A protein surface that mixes charged side chains, polar groups and small nonpolar patches poses a problem of compensation: a binder must displace water from it while replacing the hydrogen bonds that water supplied. The target here was such a surface, on a putative transcriptional regulator from Actinomycetes, and the binder was an 86-residue minibinder with four helices. All structures, and all judgments of whether a change raised, lowered or preserved binding, were computed rather than measured.

Target sequence: MAASPAKIFEALGDPIRRHLLELLAAGEQPAGALVAAVQQHAAISQPGVSQHLKTLRDAGLVTVRAEGTRRLYALDPTGLDTARTWLTTLLDPLHPFTQPLDALATEVARGKRTRRTRSDSETTARGA

Starting binder sequence: DEEYAEFYNEYFDLILAAFIAYLDKKAEEEGESFDEEFEGMTEEEREELIDQRYEEFLSEYKDEFEELLETRDEEKMIEFFDKLME

Modelled complex:
């Protein structure tokens, strides 16, 4: 289930939260390691980093799992993919019409004629 | 103190997770999500509020944390979190 693009981009709008995501690109990490890494470069409290991790989780950009007393964070591709797809829609204003669509009968309908896969994003319903 | 620092480092993840649960409860009491509470704040105002909430969290659970620090019982630490997540 994807979070809304607005919530995702709001979460991405903070440099500390972007730094956290970059750290997690290297792999799953415990919360304490993330806090230590961020504090090397930013004046932020431990609970401040914890709040940023919560914001990322609530936006669908990271997951957290328990392992004993550890809390391990990882990137959540669902939220990241939602952001990427939304940006792709902006760069390709005809995106809703690139489905296998312009078969001869309707030229813009979702075509089933082999040529391509339909990767219609979730946003064609109403944009947004 | 050396013993408290070692314990804090060992259970650091759980303490931060407990704080997140505390923030969720405070937001619920106010009828809004935690993130909505911070809308319109500058970075400095947000850090001040977070620091205030953290001090309230530590104060509210002071006795429990002191007990957990003394016993160093992993099962009791997990029970504490389960209660917070209820």
């Amino acid at each position: 289930m994807a979070a809304s693009p607005a919530k995702i981009f709001e979460a991405l709008g903070d440099p500390i939260r972007r730094h956290l995501l970059e750290l997690l690109a290297a792999g799953e990490q415990p919360a304490g390691a993330l806090v230590a890494a961020v504090q090397q470069h930013a004046a932020i409290s431990q609970p401040g980093v914890s709040q940023h991790l919560k914001t990322l989780r609530d936006a669908g950009l990271v997951t957290v799992r328990a392992e004993g007393t550890r809390r391990l964070y990882a990137l959540d591709p669902t939220g990241l993919d939602t952001a990427r797809t939304w940006l792709t829609t902006l760069l390709d204003p005809l995106h809703p019409f690139t489905q296998p669509l312009d078969a001869l009968a309707t030229e813009v309908a979702r075509g089933k004629r082999t040529r391509r896969t339909r990767s219609d994003s979730e946003t064609t319903a109403r944009g947004a | 103190d050396e013993e408290y620092a070692e314990f804090y480092n060992e259970y650091f993840d759980l303490i931060l997770a407990a704080f997140i649960a505390y923030l969720d409860k405070k937001a619920e009491e106010e009828g809004e999500s935690f993130d909505e509470e911070f809308e319109g704040m500058t970075e400095e105002e947000r850090e001040e509020l977070i620091d205030q909430r953290y001090e309230e969290f530590l104060s509210e659970y002071k006795d429990e944390f002191e007990e957990l620090l003394e016993t160093r019982d992993e099962e009791k630490m997990i029970e504490f979190f389960d209660k917070l997540m209820e």

On the target, the site included the small helical residues A31, G32 and V35, a helix running from Q46 through P47, S50 and Q51 to K54, and a loop and strand carrying T69, R70 and R71. The binder's first helix reached all three regions, with further contacts from its other helices. Each step altered the current lead, initially the starting design, and was compared with it. Substitutions always refer to the binder.

## Step 1: E74Y

Predicted binding strength for the E74Y variant seemed about level with the current lead. The glutamate, in the binder's fourth helix, had rested against the target's T69, whereas the tyrosine found no lasting partner. That loop contact appeared dispensable, and the lead was unchanged.

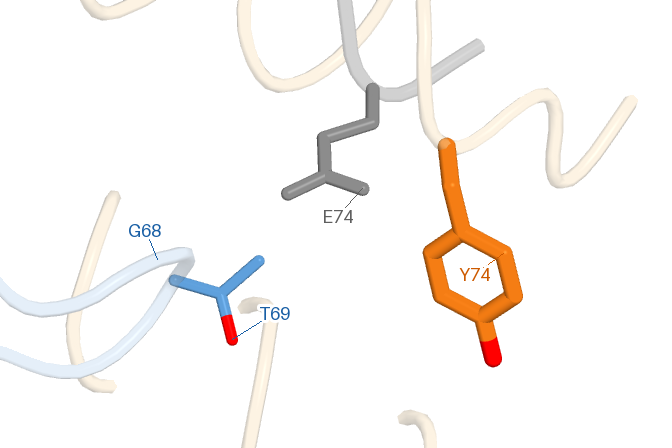
E74Y near the target's G68 and T69, with the old side chain in gray, the new one in orange and target residues in blue. In every panel, a dashed line is a polar contact in that particular model; the text goes by what most predictions agree on, which may be fewer bonds.

## Step 2: F34Y

According to the prediction, the F34Y variant bound much as the lead did. The phenylalanine in the second helix had touched the target's Q51 and K54; tyrosine kept only Q51, while the binder's L23 took up contact with K54. The added hydroxyl formed no hydrogen bond to the target, and the substitution was not kept.

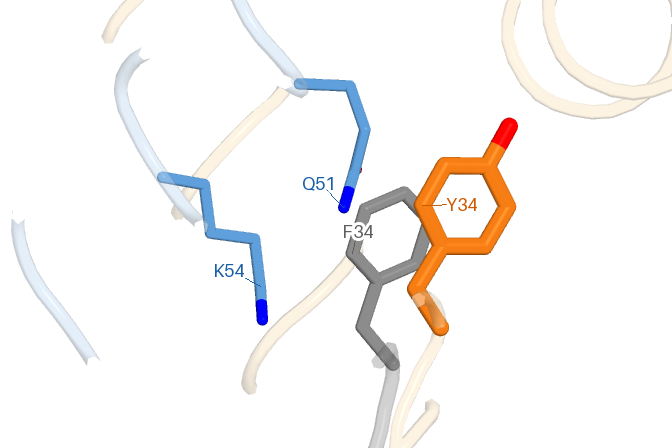
F34Y with the target's Q51 and K54.

## Step 3: E10D

Predicted binding with E10D held. The glutamate in the first helix had only grazed the target's T69 and R70, while the shorter aspartate settled against both and hydrogen-bonded to T69. An exposed hydrogen bond often does little more than replace one to water, which may explain the lack of benefit. The lead retained E10.

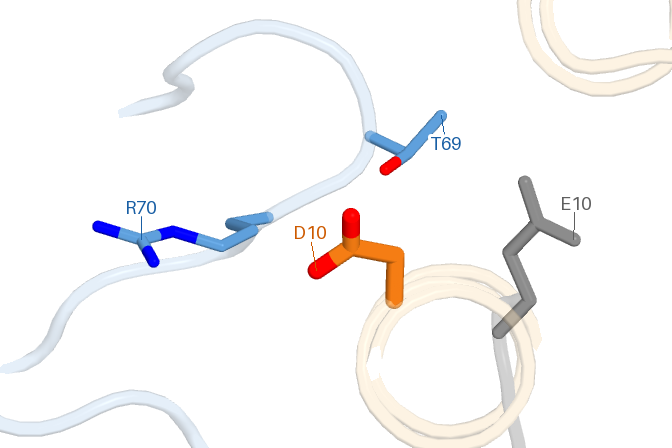
E10D with the target's T69 and R70.

## Step 4: R46L

Owing to R46L, the modelled complex weakened severely. The arginine, in the third helix, had lain near the target's R17, an unfavorable pairing of positive charges. Leucine removed that charge, yet the variant could not be placed reliably on the target. The old contact did not explain this result, although a nonpolar side chain may have been ill suited to these polar surroundings.

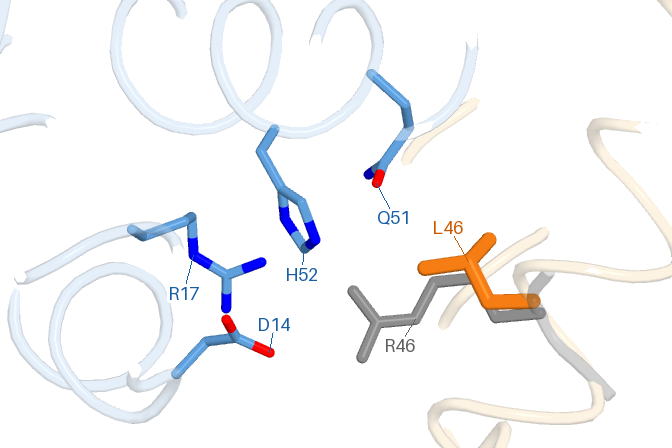
R46L laid onto the earlier design's pose, with the target's D14, R17, Q51 and H52.

## Step 5: D13F and E74N

Together, D13F and E74N were a large predicted loss for binding, and the binding mode became uncertain. The binder's D13, in the first helix, had nestled among the target's A31, R70 and R71 and hydrogen-bonded to the backbone of G32 and R71, which phenylalanine's side chain cannot do. Since the binder's E74 had already tolerated replacement, D13F was the likelier cause, but the pair could not establish this.

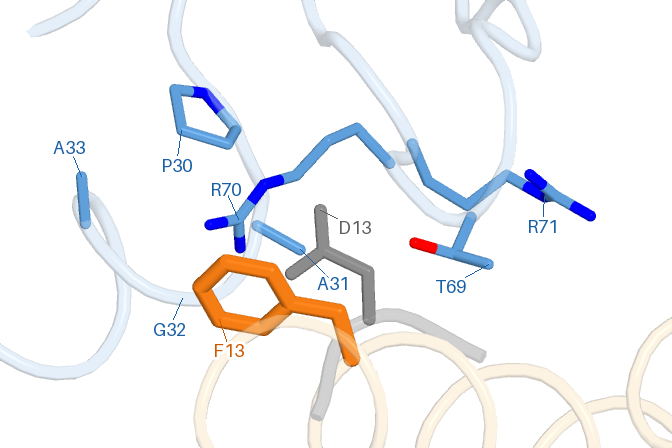
D13F laid onto the earlier design's pose, with the target's P30, A31, G32, A33, T69, R70 and R71.

## Step 6: F12Q and F38V

F12Q and F38V were evaluated together, and the result was predicted to be a tighter binder than the lead. In the first helix, F12 had covered the target's G32, V35 and Q46; glutamine instead hydrogen-bonded to that Q46. In the second, F38 had touched the target's Q51, and valine made no persistent contact. Both rings had lain against polar amides, so removing them may have eased the cost of displacing water, though neither substitution was tested alone. This variant became the current lead.

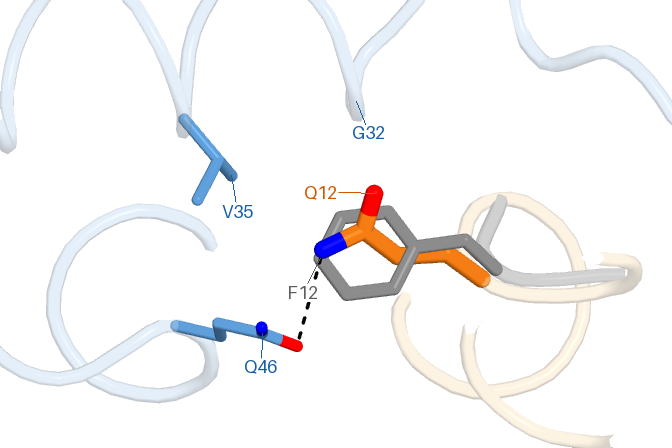
F12Q with the target's G32, V35 and Q46.

## Step 7: E47M and Y54L

Predicted binding strength for the variant with E47M and Y54L seemed far lower than for the lead. In the binder's third helix, E47 had lain against the target's I44 and Y54 against its P47. No dependable complex emerged after the change. Aromatic rings stack well on proline, so losing the tyrosine was a plausible cause, as was losing the glutamate's charge.

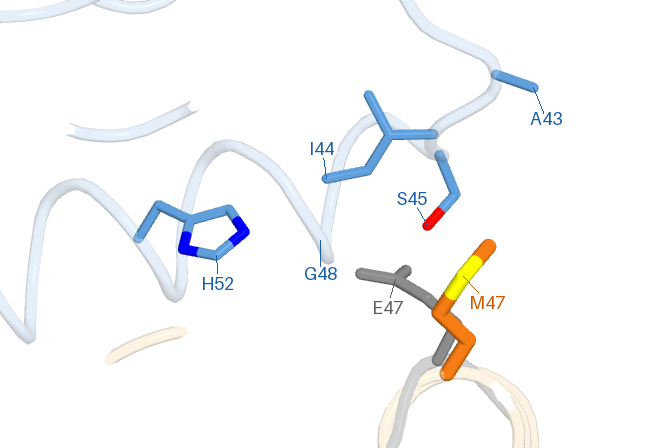
E47M laid onto the earlier design's pose, with the target's A43, I44, S45, G48 and H52.

## Step 8: F19I and I20W

According to the prediction, the variant with F19I and I20W bound far worse than the lead, with no well-defined orientation. In the first helix, F19 had met the target's P47, and I20 its S50 and K54. The pair removed a ring from the proline and put a much larger side chain against the target helix. Either lost packing or crowding could have been responsible.

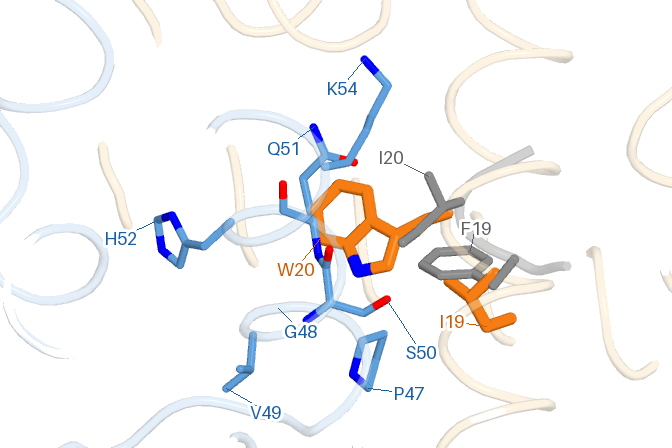
I20W and F19I laid onto the earlier design's pose, with the target's P47, G48, V49, S50, Q51, H52 and K54.

## Step 9: E47R and Y54L

Predicted binding with E47R and Y54L worsened sharply, and the binder's position was again unresolved. As in step 7, the residues facing the target's I44 and P47 had both been replaced. A charged arginine fared like a nonpolar methionine, which pointed to what the variants shared: leucine at binder position 54 and the absence of E47.

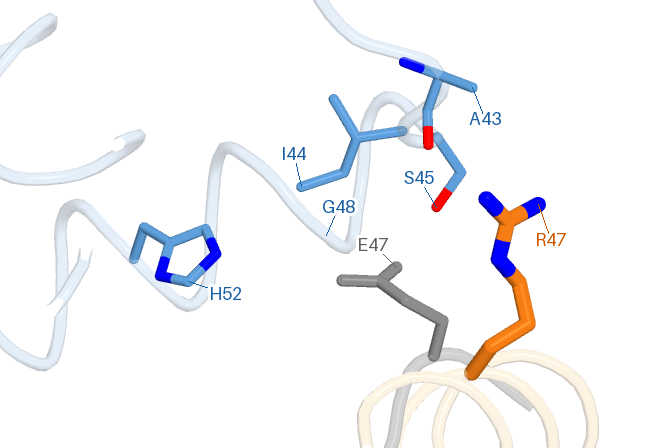
E47R laid onto the earlier design's pose, with the target's A43, I44, S45, G48 and H52.

## Step 10: L14Y and D51Y

Owing to L14Y and D51Y, the modelled complex weakened greatly and lost any trustworthy arrangement. The binder's L14, in the first helix, had touched the target's T69, and its D51, in the third, had hydrogen-bonded to the target's S45. Two bulky rings may not have fitted against these loops, but their effects could not be separated.

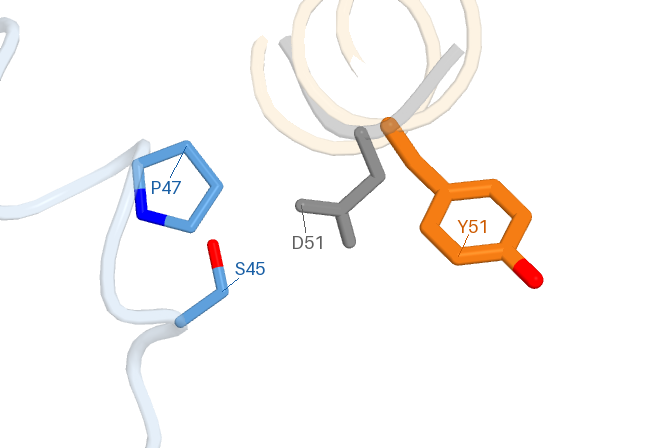
D51Y laid onto the earlier design's pose, with the target's S45 and P47.

## Step 11: I20V and E43I

The combination of I20V and E43I was predicted to be roughly binding-neutral. Valine preserved the isoleucine's contacts with the target's S50 and K54, suggesting that a compact branched side chain sufficed. In the third helix, E43I removed a negative charge near the target's D14 without making a stable new contact. This relief brought no net advantage, and the lead stood.

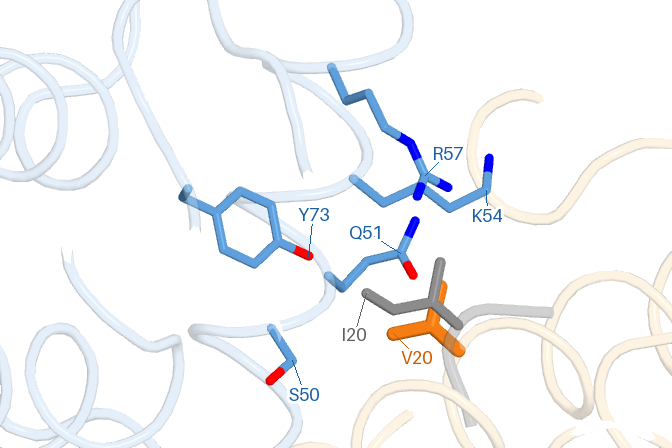
I20V with the target's S50, Q51, K54, R57 and Y73.

## Step 12: L14Q and L16F

When L14Q and L16F were evaluated, the result was predicted to be a far looser binder than the lead. Glutamine added hydrogen bonds to the target's T69. Where the binder's L16, in the first helix, had touched the target's Q46, P47 and S50, phenylalanine left P47 but also reached A31, V35, V49, L53 and Y73.

Meanwhile, the binder's Y11 lost the target's T69, and its D13 lost A31. The ring may have wedged the helix out of its preferred seat, although L14Q could also have contributed. A richer set of contacts did not guarantee better predicted binding.

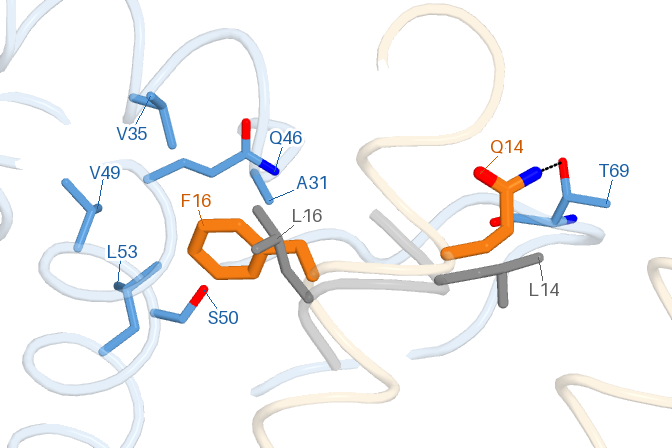
L16F and L14Q with the target's A31, V35, Q46, V49, S50, L53 and T69.

## Step 13: R46Q

Predicted binding strength for the R46Q variant seemed higher than for the lead. Glutamine removed the like-charge pairing with the target's R17, without forming a consistent contact of its own. Charge removal could not be the whole explanation, because leucine had done the same in step 4, albeit in an earlier lead. The position apparently suited a side chain that was neutral but still polar. This variant became the current lead.

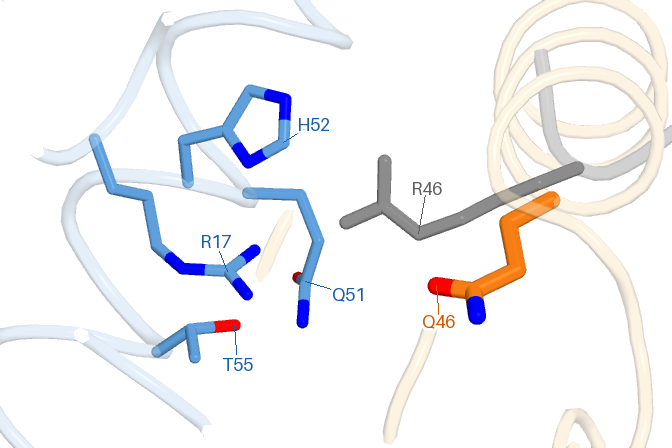
R46Q with the target's R17, Q51, H52 and T55.

## Step 14: Y54D

According to the prediction, the Y54D variant bound worse than the lead. Aspartate still touched the target's P47, but offered it a small charged group in place of an aromatic face, and the binder's L16 slipped away from the target's P47 and S50. This supported a role for the ring. The loss was milder than in steps 7 and 9, so the substitutions of E47 may also have mattered there.

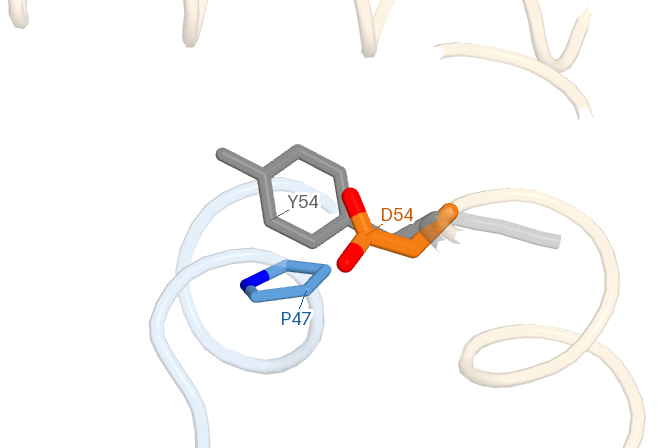
Y54D with the target's P47.

## Step 15: D13F

Predicted binding with D13F alone worsened drastically, leaving no credible docked structure. In this lead, the aspartate had hydrogen-bonded to the backbone of the target's A31, G32 and R71, close to two arginines. A small carboxylate suits such a cluster of donors and positive charge, whereas phenylalanine brings bulk and satisfies neither. D13F was thus probably enough to account for step 5.

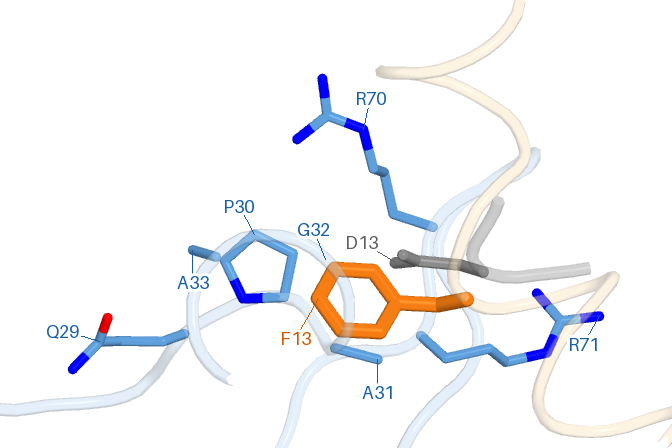
D13F laid onto the earlier design's pose, with the target's Q29, P30, A31, G32, A33, R70 and R71.

## Step 16: L16V

With L16V, the modelled complex stayed about as strong as before. Valine kept the leucine's contacts with the target's Q46 and S50 and exchanged P47 for A31. The position evidently tolerated a smaller aliphatic side chain, but the lead was not replaced.

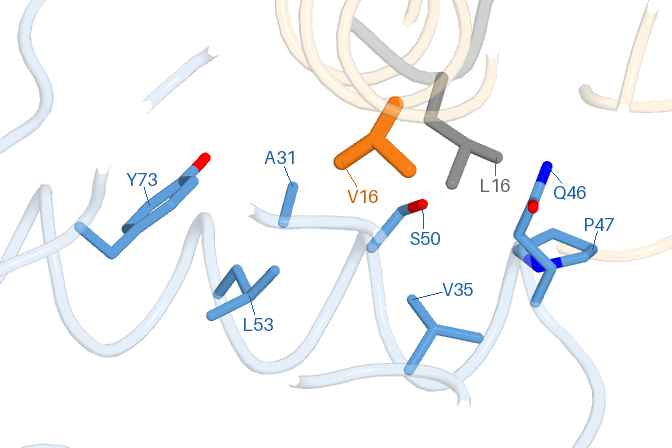
L16V with the target's A31, V35, Q46, P47, S50, L53 and Y73.

## Step 17: L16I and M85E

L16I with M85E was a predicted gain for binding. Isoleucine lay against the target's A31 and Q46, giving up P47 and S50. In the fourth helix, methionine had scarcely reached the target's R71, whereas glutamate formed a salt bridge with it. The binder's A17 also gained contact with R71, while its Q12 lost the hydrogen bond to the target's Q46.

The salt bridge was an attractive explanation, given the neutral result for valine at position 16, but neither substitution was isolated. Both entered the current lead.

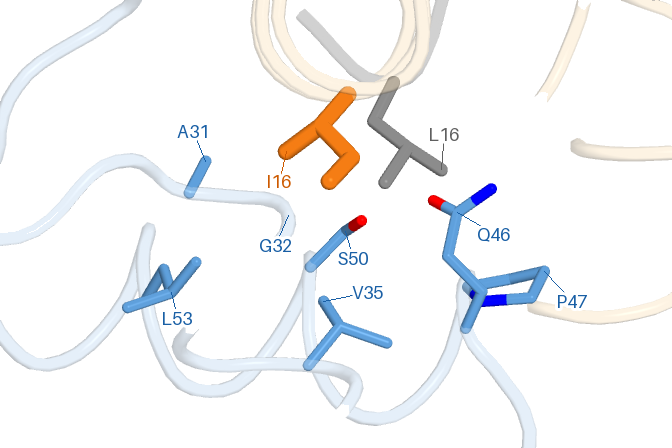
L16I with the target's A31, G32, V35, Q46, P47, S50 and L53.

## Step 18: F19H and L23Y

F19H and L23Y, evaluated together, gave what was predicted to be a looser binder than the lead. Histidine kept the phenylalanine's contact with the target's P47 but lost S50, while tyrosine, one helical turn along, touched the target's K54 as leucine had. The smaller, more polar ring may have covered the proline less well, though the tyrosine could not be excluded as the cause. Neither was kept.

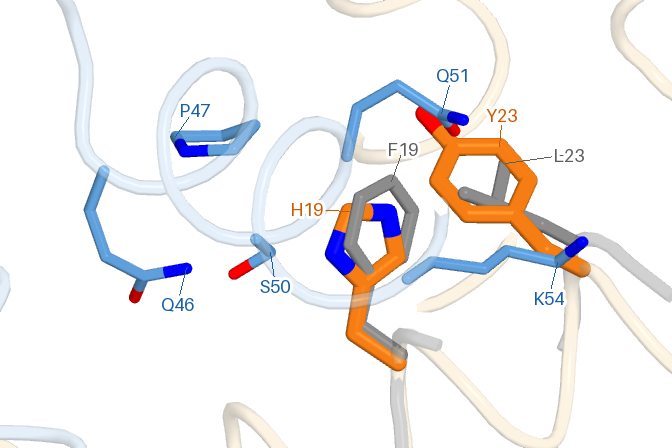
F19H and L23Y with the target's Q46, P47, S50, Q51 and K54.

## The resulting design

The best design was the lead from step 17, carrying F12Q, L16I, F38V, R46Q and M85E. It was predicted to bind far better than the starting design, and its interface was modelled with confidence.

Final binder sequence: DEEYAEFYNEYQDLIIAAFIAYLDKKAEEEGESFDEEVEGMTEEEQEELIDQRYEEFLSEYKDEFEELLETRDEEKMIEFFDKLEE

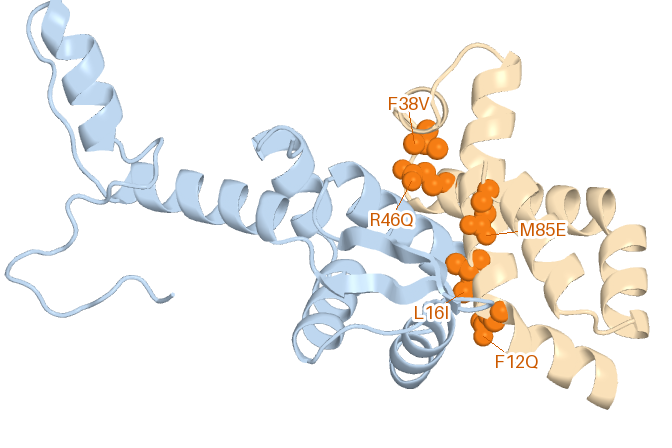
The whole final complex, with the target in pale blue, the binder in pale orange and side chains that differ from the start as orange spheres.

The predictions favored an interface anchored by the binder's D13, a small acid bonded to the backbone of the target's G32 and R71. Further acids complemented the target's basic residues: the binder's D82 and E85 paired with R71, and its D24 with K54 and R57. Around the target's P47, the models favored aromatic rings at binder positions 54 and, less certainly, 19. Compact aliphatic side chains suited positions 16 and 20.

Neutral polar glutamine was preferred to arginine or leucine at binder position 46, where it ultimately hydrogen-bonded to the target's Q51. Glutamine at binder position 12 was favored together with valine at 38. The predictions argued most clearly against phenylalanine at 13, leucine at 46 and aspartate at 54. On the evidence of paired substitutions only, they also discouraged large rings at 14, 16, 20 and 51, and replacing E47 and Y54 together.